# Side-chain swaps in a minibinder for a Leucobacter protein

The target is the replicative helicase inhibitor G39P N-terminal domain-containing protein from Leucobacter, possibly a single domain of it: MKKSEVAKLLAIVSAFDHRRVAAEHVEAWAAVIGHLPFGDAEEAVRRHLQTSHEWLMPVHVVEGVAALRRERAWEPPVLTPEERQLCAAAGVPAEEFVERRDEPGWVDHLRGKWLGIEQ

The starting binder has 91 residues: SSERQERIIRELLEIAMDFMDDGNPGAIEKAAKIIEEVPGVTRKEAIKLLLEVFDKLEKRAEEKGDDDYDDDAFVEFFVEMLSLIQEFYDN

Backbone model:
């Protein structure tokens, strides 16, 4: 991110905790967080201010961005093409299918409804 | 109001652009005073106005494809404005 974006983050923080922000703070924070994307850093700052009483330090932004990246690395369950067609035909959300596909007989029941075999 | 806020943002944008062009040392104090003289504006609201001005400056630079846009000048204007706002509201 740009130094101006670091300054924007510090202004946001100052609006919450009334800390003083000067040029030397922008330089010091840029050295620690400047390599991070601004959108991720902004979200990390927002989350910290909403969930923590700790004085926000540059390390909290680094850790918060790492947490966001771990969350994004989690993917929603992948459905096979057949499973997608079955969900669409039965009117079942993909999330419900993933939760219930291991229940004995539940998927077979859905197949029956889609094919008109089961009531 | 939204109309008052839009007028303030336009005035601040003009002053900011003049600073970027000329480096006029009085421009930052003039801009900070515009915010400080608005009745009923809190410290948090003043910082939000500054952030909106900065976002509009960035958008204007991107739309023009201005590769000469100096991030150090943005930082200087923004940090000095923030310093003056903090001095006013924290005293």
């Amino acid at each position: 991110m740009k130094k101006s974006e670091v300054a924007k983050l510090l202004a946001i923080v100052s609006a919450f905790d009334h800390r003083r922000v000067a040029a030397e703070h922008v330089e010091a924070w840029a050295a620690v967080i400047g390599h991070l994307p601004f959108g991720d850093a902004e979200e990390a700052v927002r989350r910290h201010l909403q969930t923590s009483h700790e004085w926000l330090m540059p390390v909290h932004v680094v850790e918060g961005v790492a947490a966001l990246r771990r969350e994004r690395a989690w993917e929603p369950p992948v459905l096979t093409p057949e499973e997608r067609q079955l969900c669409a035909a039965a009117g079942v959300p993909a999330e419900e299918f993933v939760e219930r596909r291991d229940e004995p007989g539940w998927v077979d029941h859905l197949r029956g409804k889609w094919l008109g075999i089961e009531q | 109001s939204s109309e008052r806020q839009e007028r303030i943002i336009r005035e601040l944008l003009e002053i900011a652009m003049d600073f970027m062009d000329d480096g006029n040392p009085g421009a930052i104090e003039k801009a900070a005073k515009i915010i400080e003289e608005v009745p009923g504006v809190t410290r948090k609201e003043a910082i939000k106005l500054l952030l909106e001005v900065f976002d509009k400056l960035e958008k204007r630079a991107e739309e023009k494809g201005d590769d000469d846009y100096d991030d150090d000048a943005f930082v200087e204007f923004f940090v000095e404005m923030l310093s003056l706002i903090q001095e006013f509201y924290d005293n």

The site runs along the target's helical stretch from Lys3 to Phe16, through the loop from His18 to Ala22, and into the next helix. Small side chains such as Ala7, Ala11 and Ala15 lie among charged ones such as Lys2, Lys8 and Arg20. The binder meets this surface with its helices 3 and 4.

All structures and binding changes here are computed, and no experiment has checked them. Each variant is compared with the parent, the best design up to that point.

## Ile47Gln

What happens when Ile47, on binder helix 3, becomes a polar glutamine? Predicted affinity falls sharply. Isoleucine rests against target Ala11 and Ala15, whereas glutamine touches only Ala15, and binder Arg43 loses its hydrogen bonds to target Ser14. An amide is probably a poor partner for these alanine methyl groups.

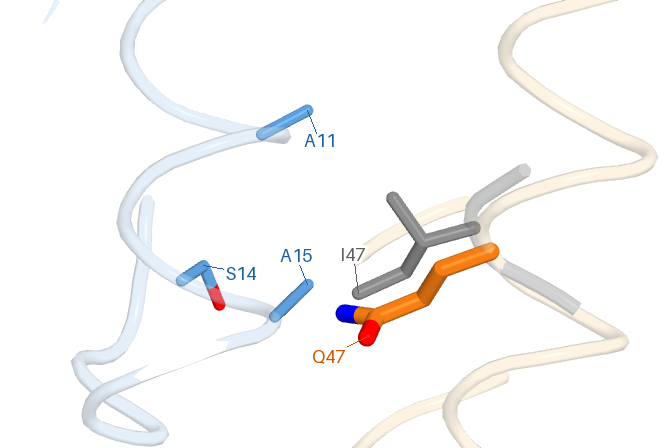
Ile47Gln beside target Ala11, Ser14 and Ala15, with the old side chain gray, the new one orange and target residues blue. Each close-up shows one of several predicted models, with close polar atoms joined by dashes; the description keeps to bonds found in a majority of the models.

## Val79Tyr

How does tyrosine fare at position 79 of binder helix 4? The swap is predicted to be harmful. Valine lies against target Ala22 and Ala23, while tyrosine trades Ala22 for Val26. Binder Asp71 also loses its hydrogen bonds to the backbone of target Lys3 and Ser4, suggesting that the bulky ring shifts the helix.

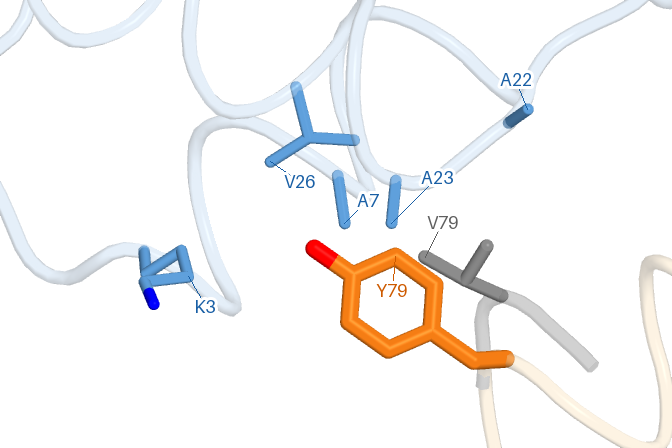
Val79Tyr with target Ala22, Ala23 and Val26.

## Asp72Glu

Does lengthening the acid at binder position 72 matter? Predicted affinity is essentially unchanged. Aspartate only grazes target Lys3, and glutamate reaches far enough to form a salt bridge. The pairing may repay little of the cost of ordering flexible side chains and displacing their water. The starting design remains the parent.

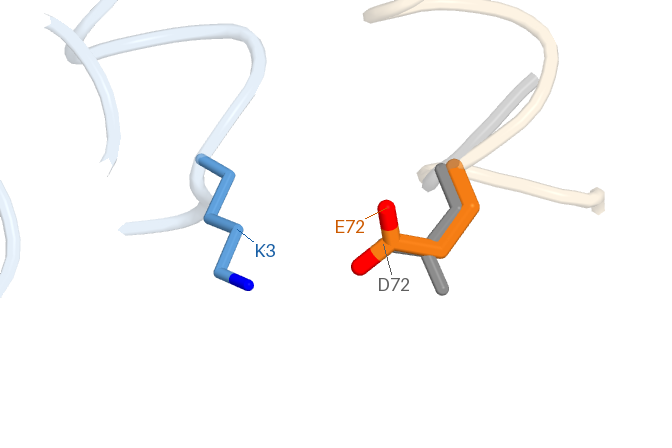
Asp72Glu with target Lys3.

## Leu51Glu+Phe78Glu+Val79Thr

What follows from making three nonpolar binder residues charged or polar? The predicted effect is strongly negative. In the parent, Leu51 touches target Lys8, Phe78 covers Ala7, Lys8 and Ala11, and Val79 meets Ala22 and Ala23. The variant cannot be placed reliably on the target, so its contacts are unknown. Burying acids against alanines is plausibly costly, but no single swap can be blamed.

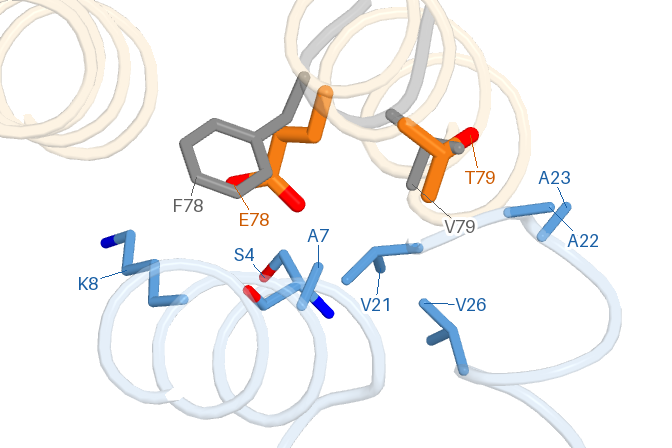
Phe78Glu and Val79Thr with target Ala7, Lys8, Ala22 and Ala23.

## Asp71Gly

What if binder Asp71, on helix 4, loses its side chain? This is computed to be unfavorable. Aspartate touches target Lys2 and hydrogen-bonds to the backbone of Lys3 and Ser4 and to the Ser4 hydroxyl. Glycine makes no lasting contact, and a new hydrogen bond from binder Glu58 to Ser4 does not compensate. The carboxylate probably caps the target helix, whose first backbone NH groups need acceptors.

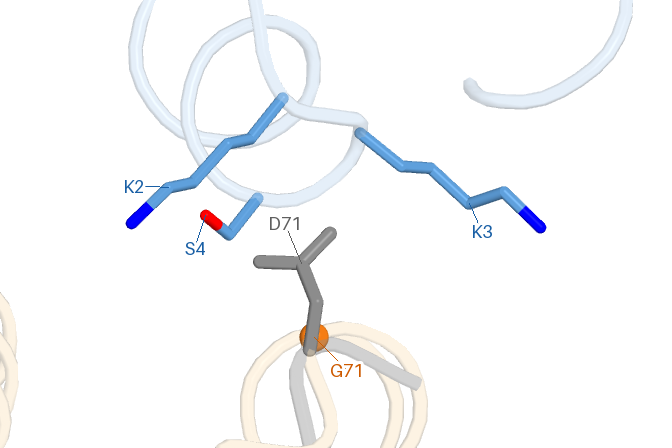
Asp71Gly with target Lys2, Lys3 and Ser4.

## Asp90Leu

How does leucine do in place of Asp90, in the binder's terminal loop? Predicted affinity falls. Aspartate only brushes target His18 and Arg20, and leucine finds no stable partner. Binder Gln86 also loses its contact with Arg20 and its hydrogen bond to the backbone of target Val21. An acid may suit this basic loop better than a hydrocarbon does.

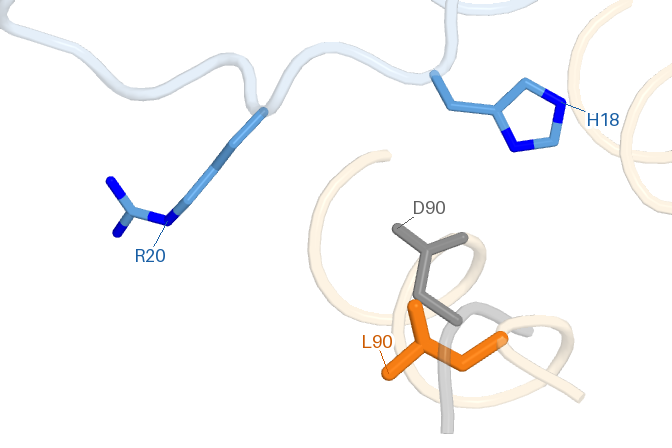
Asp90Leu with target His18 and Arg20.

## Phe78Leu

What does replacing the ring at binder position 78 with leucine do? Predicted affinity rises sharply. Leucine keeps target Ala7 and Lys8 and gives up Ala11, which binder Leu51 now reaches. Binder Asp71 settles against target Ser4, although Gln86 loses its hydrogen bond to the target Val21 backbone. The smaller side chain probably lets both binder helices sit more snugly. This variant becomes the parent.

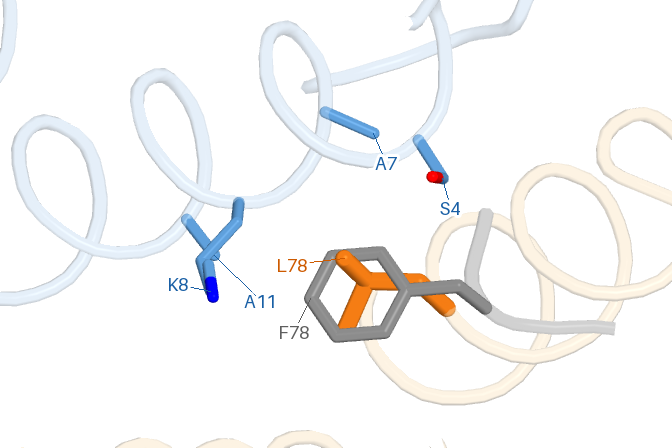
Phe78Leu with target Ser4, Ala7, Lys8 and Ala11.

## Leu51Ile

Does the position of the branch matter at residue 51 of binder helix 3? The swap is predicted to be harmless, though it brings no gain. Isoleucine meets target Lys8, Ala11 and Ile12 just as leucine does, so either shape seems to serve. The salt bridge from binder Glu58 to Lys8 disappears without evident net cost. Leu51 stays.

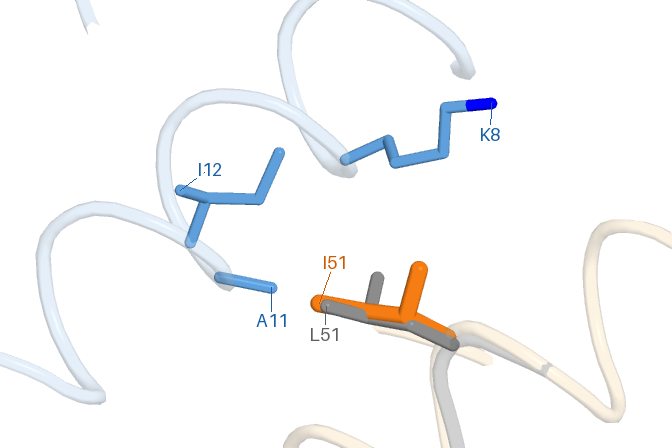
Leu51Ile with target Lys8, Ala11 and Ile12.

## Ile47Val+Asp55Trp+Asp90Asn

What comes of shortening binder residue 47 while replacing two acids? The combination is computed to be highly unfavorable. Valine still touches target Ala11 and Ala15. Tryptophan forfeits the salt bridge from Asp55 to target Lys8 and makes no lasting contact, while asparagine loses Asp90's faint touch on target His18. Binder Arg43 also drops its hydrogen bond to the target Ser14 hydroxyl. The lost charge pairing is a plausible cause, but it is not tested alone.

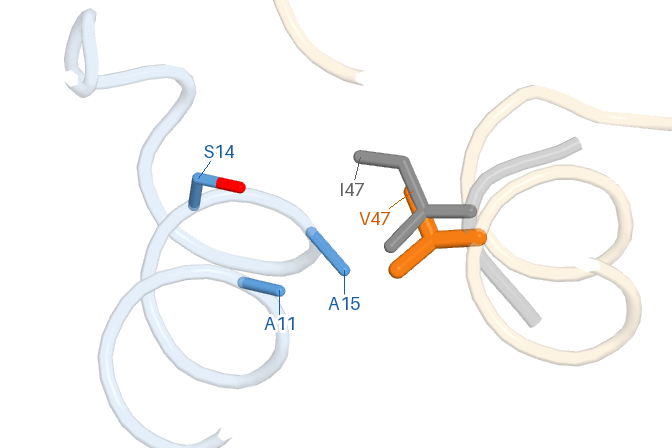
Ile47Val with target Ala11, Ser14 and Ala15.

## Asp71Glu

How does a longer acid behave at binder position 71? The predicted effect is negative. Glutamate keeps the hydrogen bonds to target Lys3 and Ser4 and adds side-chain contact with Lys3, while binder Phe54 leaves target Lys8. The contacts do not readily explain the drop. Perhaps the extra methylene makes the same cap more costly to hold in place.

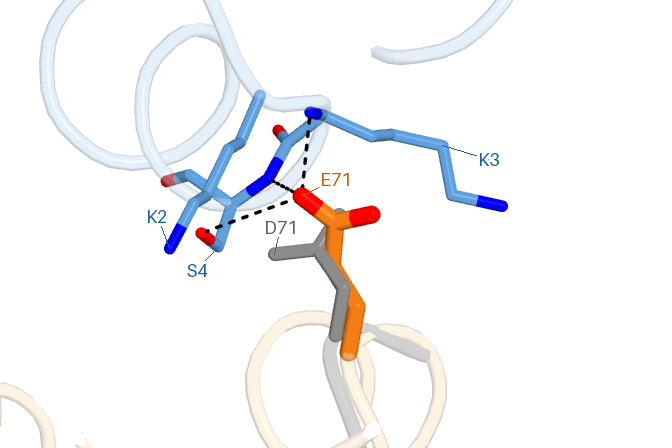
Asp71Glu with target Lys2, Lys3 and Ser4.

## Phe54Met

What happens when Phe54, on binder helix 3, becomes methionine? Predicted affinity holds roughly level. The ring leans on target Lys8, whereas methionine has no persistent partner, and binder Phe74 also slips off target Ser4. These ring contacts appear to contribute little. The parent keeps Phe54.

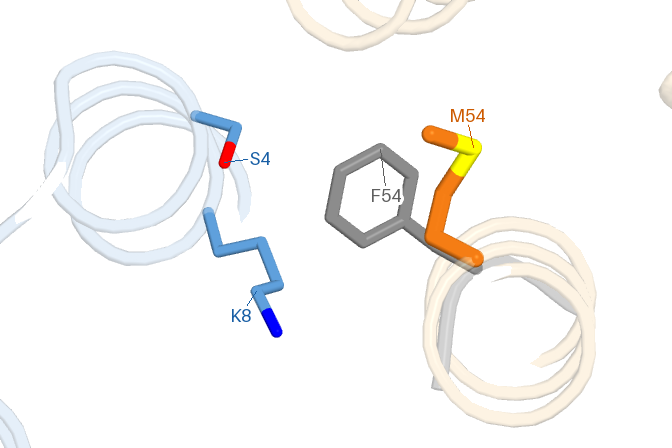
Phe54Met with target Ser4 and Lys8.

## Tyr69Asp+Asp71Gln+Leu78Trp

How does the binder respond to an acid at loop position 69, an amide at 71 and tryptophan at 78? Predicted affinity falls steeply. Residue 69 stays clear of the target in either form. Glutamine keeps the hydrogen bonds to target Ser4 but loses the one to the Lys3 backbone. Tryptophan hydrogen-bonds to the backbone of target Ala7 and trades Lys8 for Ala11, which binder Leu51 vacates. A weaker cap and crowding could both contribute, though their shares cannot be separated.

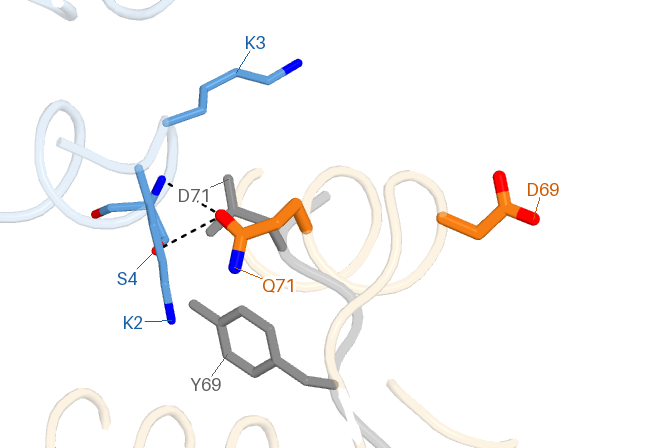
Asp71Gln and Tyr69Asp with target Lys2, Lys3 and Ser4.

## Arg43His+Val75Arg+Leu82Gly

What results from changing binder residue 43 on helix 3 together with 75 and 82 on helix 4? The set is predicted to be very harmful. Histidine hydrogen-bonds to target His18 but gives up Arg43's bonds to Ser14. Arginine at 75 keeps valine's contacts with target Lys3, Ser4 and Val26, bringing positive charge near a lysine. Glycine abandons Leu82's contacts with target Ala11 and Val21, and may loosen the helix. Any of these could be responsible.

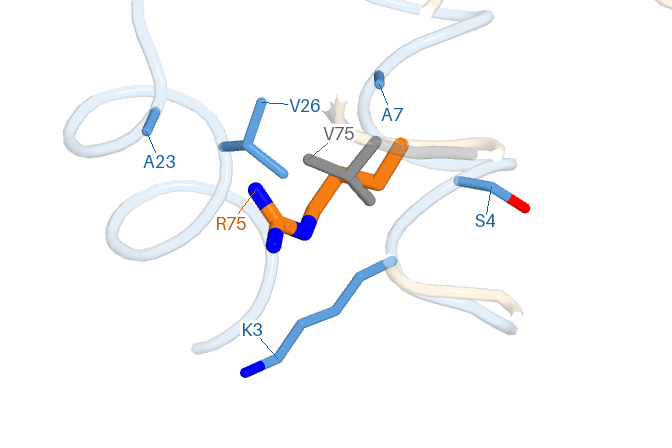
Val75Arg with target Lys3, Ser4 and Val26.

## Ile47Leu

How does isoleucine's isomer fare at binder position 47? Leucine is computed to be unfavorable. Like glutamine, it keeps target Ala15 but loses Ala11, and binder Gln86 again parts from target Arg20. Nonpolar character alone seems insufficient. Branching close to the backbone, as in isoleucine and valine, may be what allows contact with both alanines.

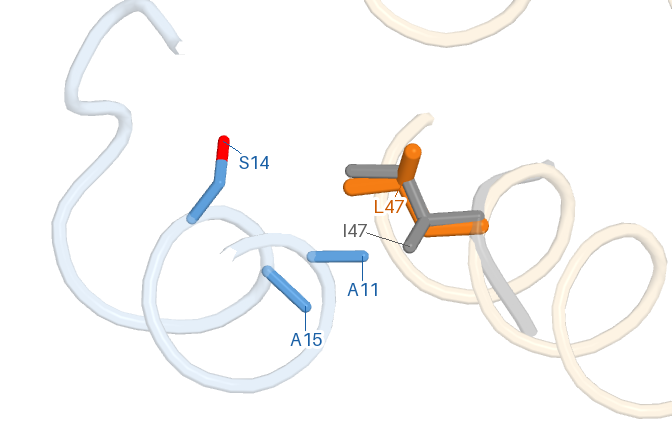
Ile47Leu with target Ala11, Ser14 and Ala15.

## Asp71Tyr

What does an aromatic ring do at binder position 71? The predicted effect is large and negative. Tyrosine touches target Lys2 and Ser4 and hydrogen-bonds to Lys2, but aspartate's bonds to Lys3 and Ser4 vanish. Together with the glycine and glutamate variants, this suggests that the start of the target helix prefers a short, precisely placed acid.

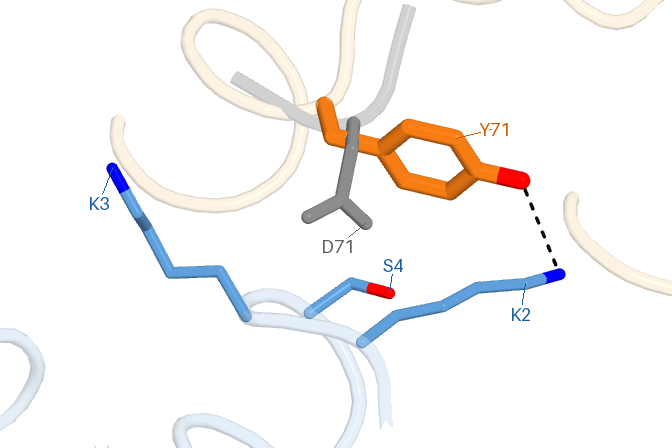
Asp71Tyr with target Lys2, Lys3 and Ser4.

## Leu78Tyr

What if binder Leu78 becomes tyrosine? Predicted affinity falls a long way. Tyrosine touches target Ala7 and Lys8 as leucine does, but binder Leu51 loses target Ala11 and Glu58 loses its salt bridge to Lys8. As with phenylalanine, the ring probably takes up too much room and disturbs the fit of neighboring helix 3.

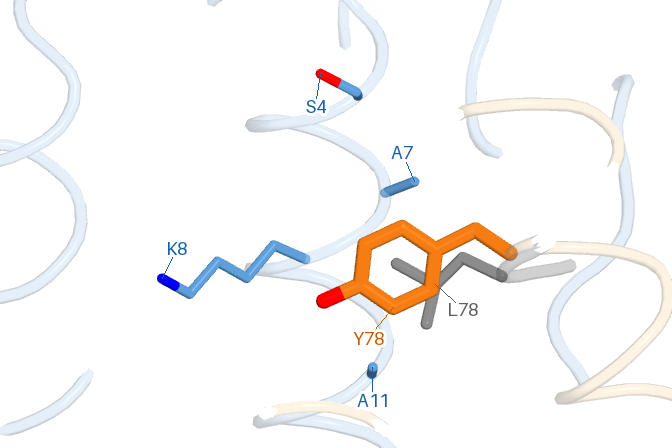
Leu78Tyr with target Ala7, Lys8 and Ala11.

## Lys44Tyr+Leu51Met+Leu78Ile

How do a ring at binder position 44 and different nonpolar shapes at 51 and 78 work together? The predicted effect is neutral. Tyrosine lies against target Ala15 and Phe16, which lysine only skims. Methionine keeps target Lys8 and Ile12 but loses Ala11, and isoleucine keeps Ala7 while exchanging Lys8 for Ser4. Binder Arg43 loses its bond to the target Ser14 hydroxyl. Gains may offset losses, or each swap may matter little. None is carried forward.

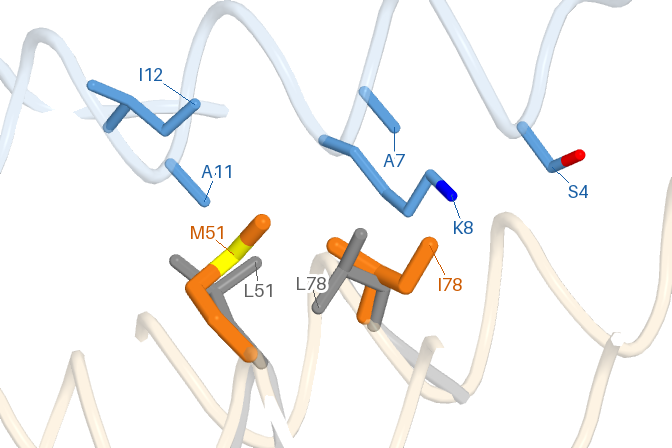
Leu51Met and Leu78Ile with target Ser4, Ala7, Lys8, Ala11 and Ile12.

## Glu45Arg+Gln86Ser+Glu87Asp

What follows from reversing the charge at binder position 45 and shortening two residues late in helix 4? The combination is predicted to be helpful. Residue 45 makes no lasting target contact before or after. Serine keeps Gln86's contact with target Arg20, and Asp87 forms a salt bridge to Arg20 that glutamate did not. Binder Ile47 also reaches target Ser14. The smaller serine may make room for the charge pair, but no swap is isolated. All three enter the new parent.

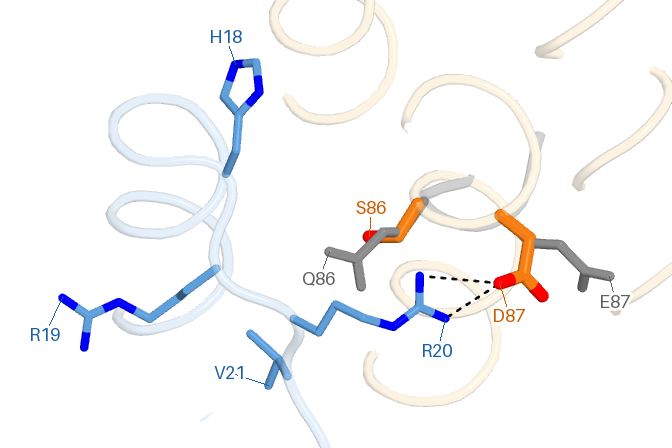
Gln86Ser and Glu87Asp with target His18, Arg19, Arg20 and Val21.

## Glu76Ser

Does removing the charge at position 76 of binder helix 4 matter? Predicted affinity hardly moves. Neither glutamate nor serine engages the target, which probably explains the indifference. The parent keeps Glu76.

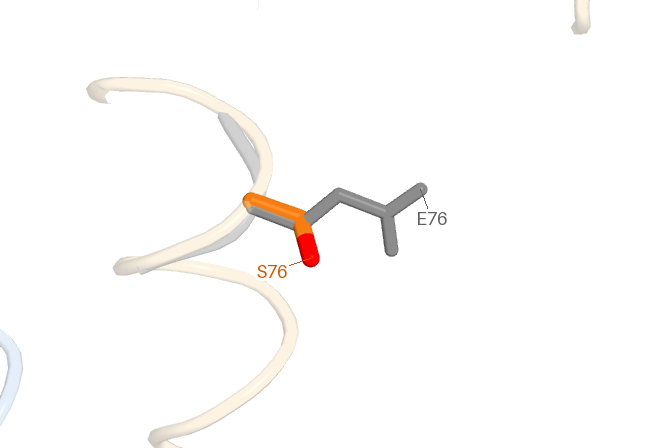
Glu76Ser, with no target residue close enough to be drawn.

## The resulting design

The best design carries Glu45Arg+Phe78Leu+Gln86Ser+Glu87Asp. Its interface is modelled with confidence, and its predicted affinity is far above that of the starting binder.

Its sequence is: SSERQERIIRELLEIAMDFMDDGNPGAIEKAAKIIEEVPGVTRKRAIKLLLEVFDKLEKRAEEKGDDDYDDDAFVEFLVEMLSLISDFYDN

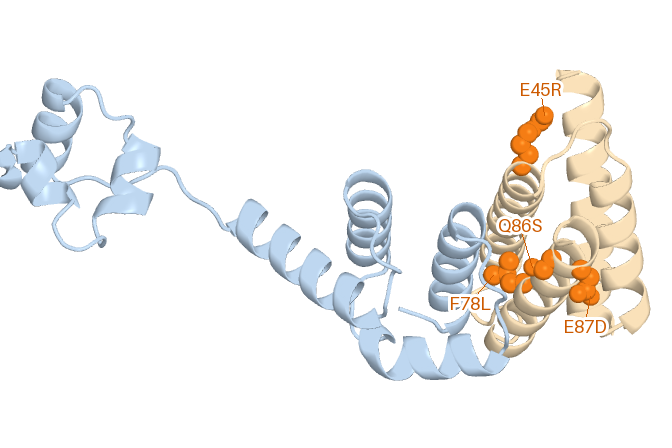
The whole final complex, with the target pale blue, the binder pale orange and side chains that differ from the start as orange spheres.

## What this target wants from a binder

The predictions favor closely fitting aliphatic side chains over the target's alanine-rich face. The clearest preferences are leucine at binder position 78, against target Ala7 and Lys8, and isoleucine at 47, spanning Ala11 and Ala15. Position 51 accepts leucine or isoleucine. Binder Val75, Val79 and Leu82 complete the nonpolar surface, though 75 and 82 are changed only in combination.

At the edges, the predictions favor well-placed polar groups, above all binder Asp71 capping the target helix at Lys3 and Ser4. The best design also pairs Arg43 with target Ser14, Asp55 with Lys8, and Asp87, beside a small Ser86, with Arg20. The evidence for these comes from combined swaps. Binder positions 54, 72 and 76 tolerate the replacements tried.

The computed results argue against aromatic rings at binder position 78, tyrosine at 79, glutamine or leucine at 47, leucine at 90, acids in the nonpolar center, and every tested replacement for Asp71. Fit appears to matter more than added contact, since a smaller side chain at 78 brings the largest predicted gain.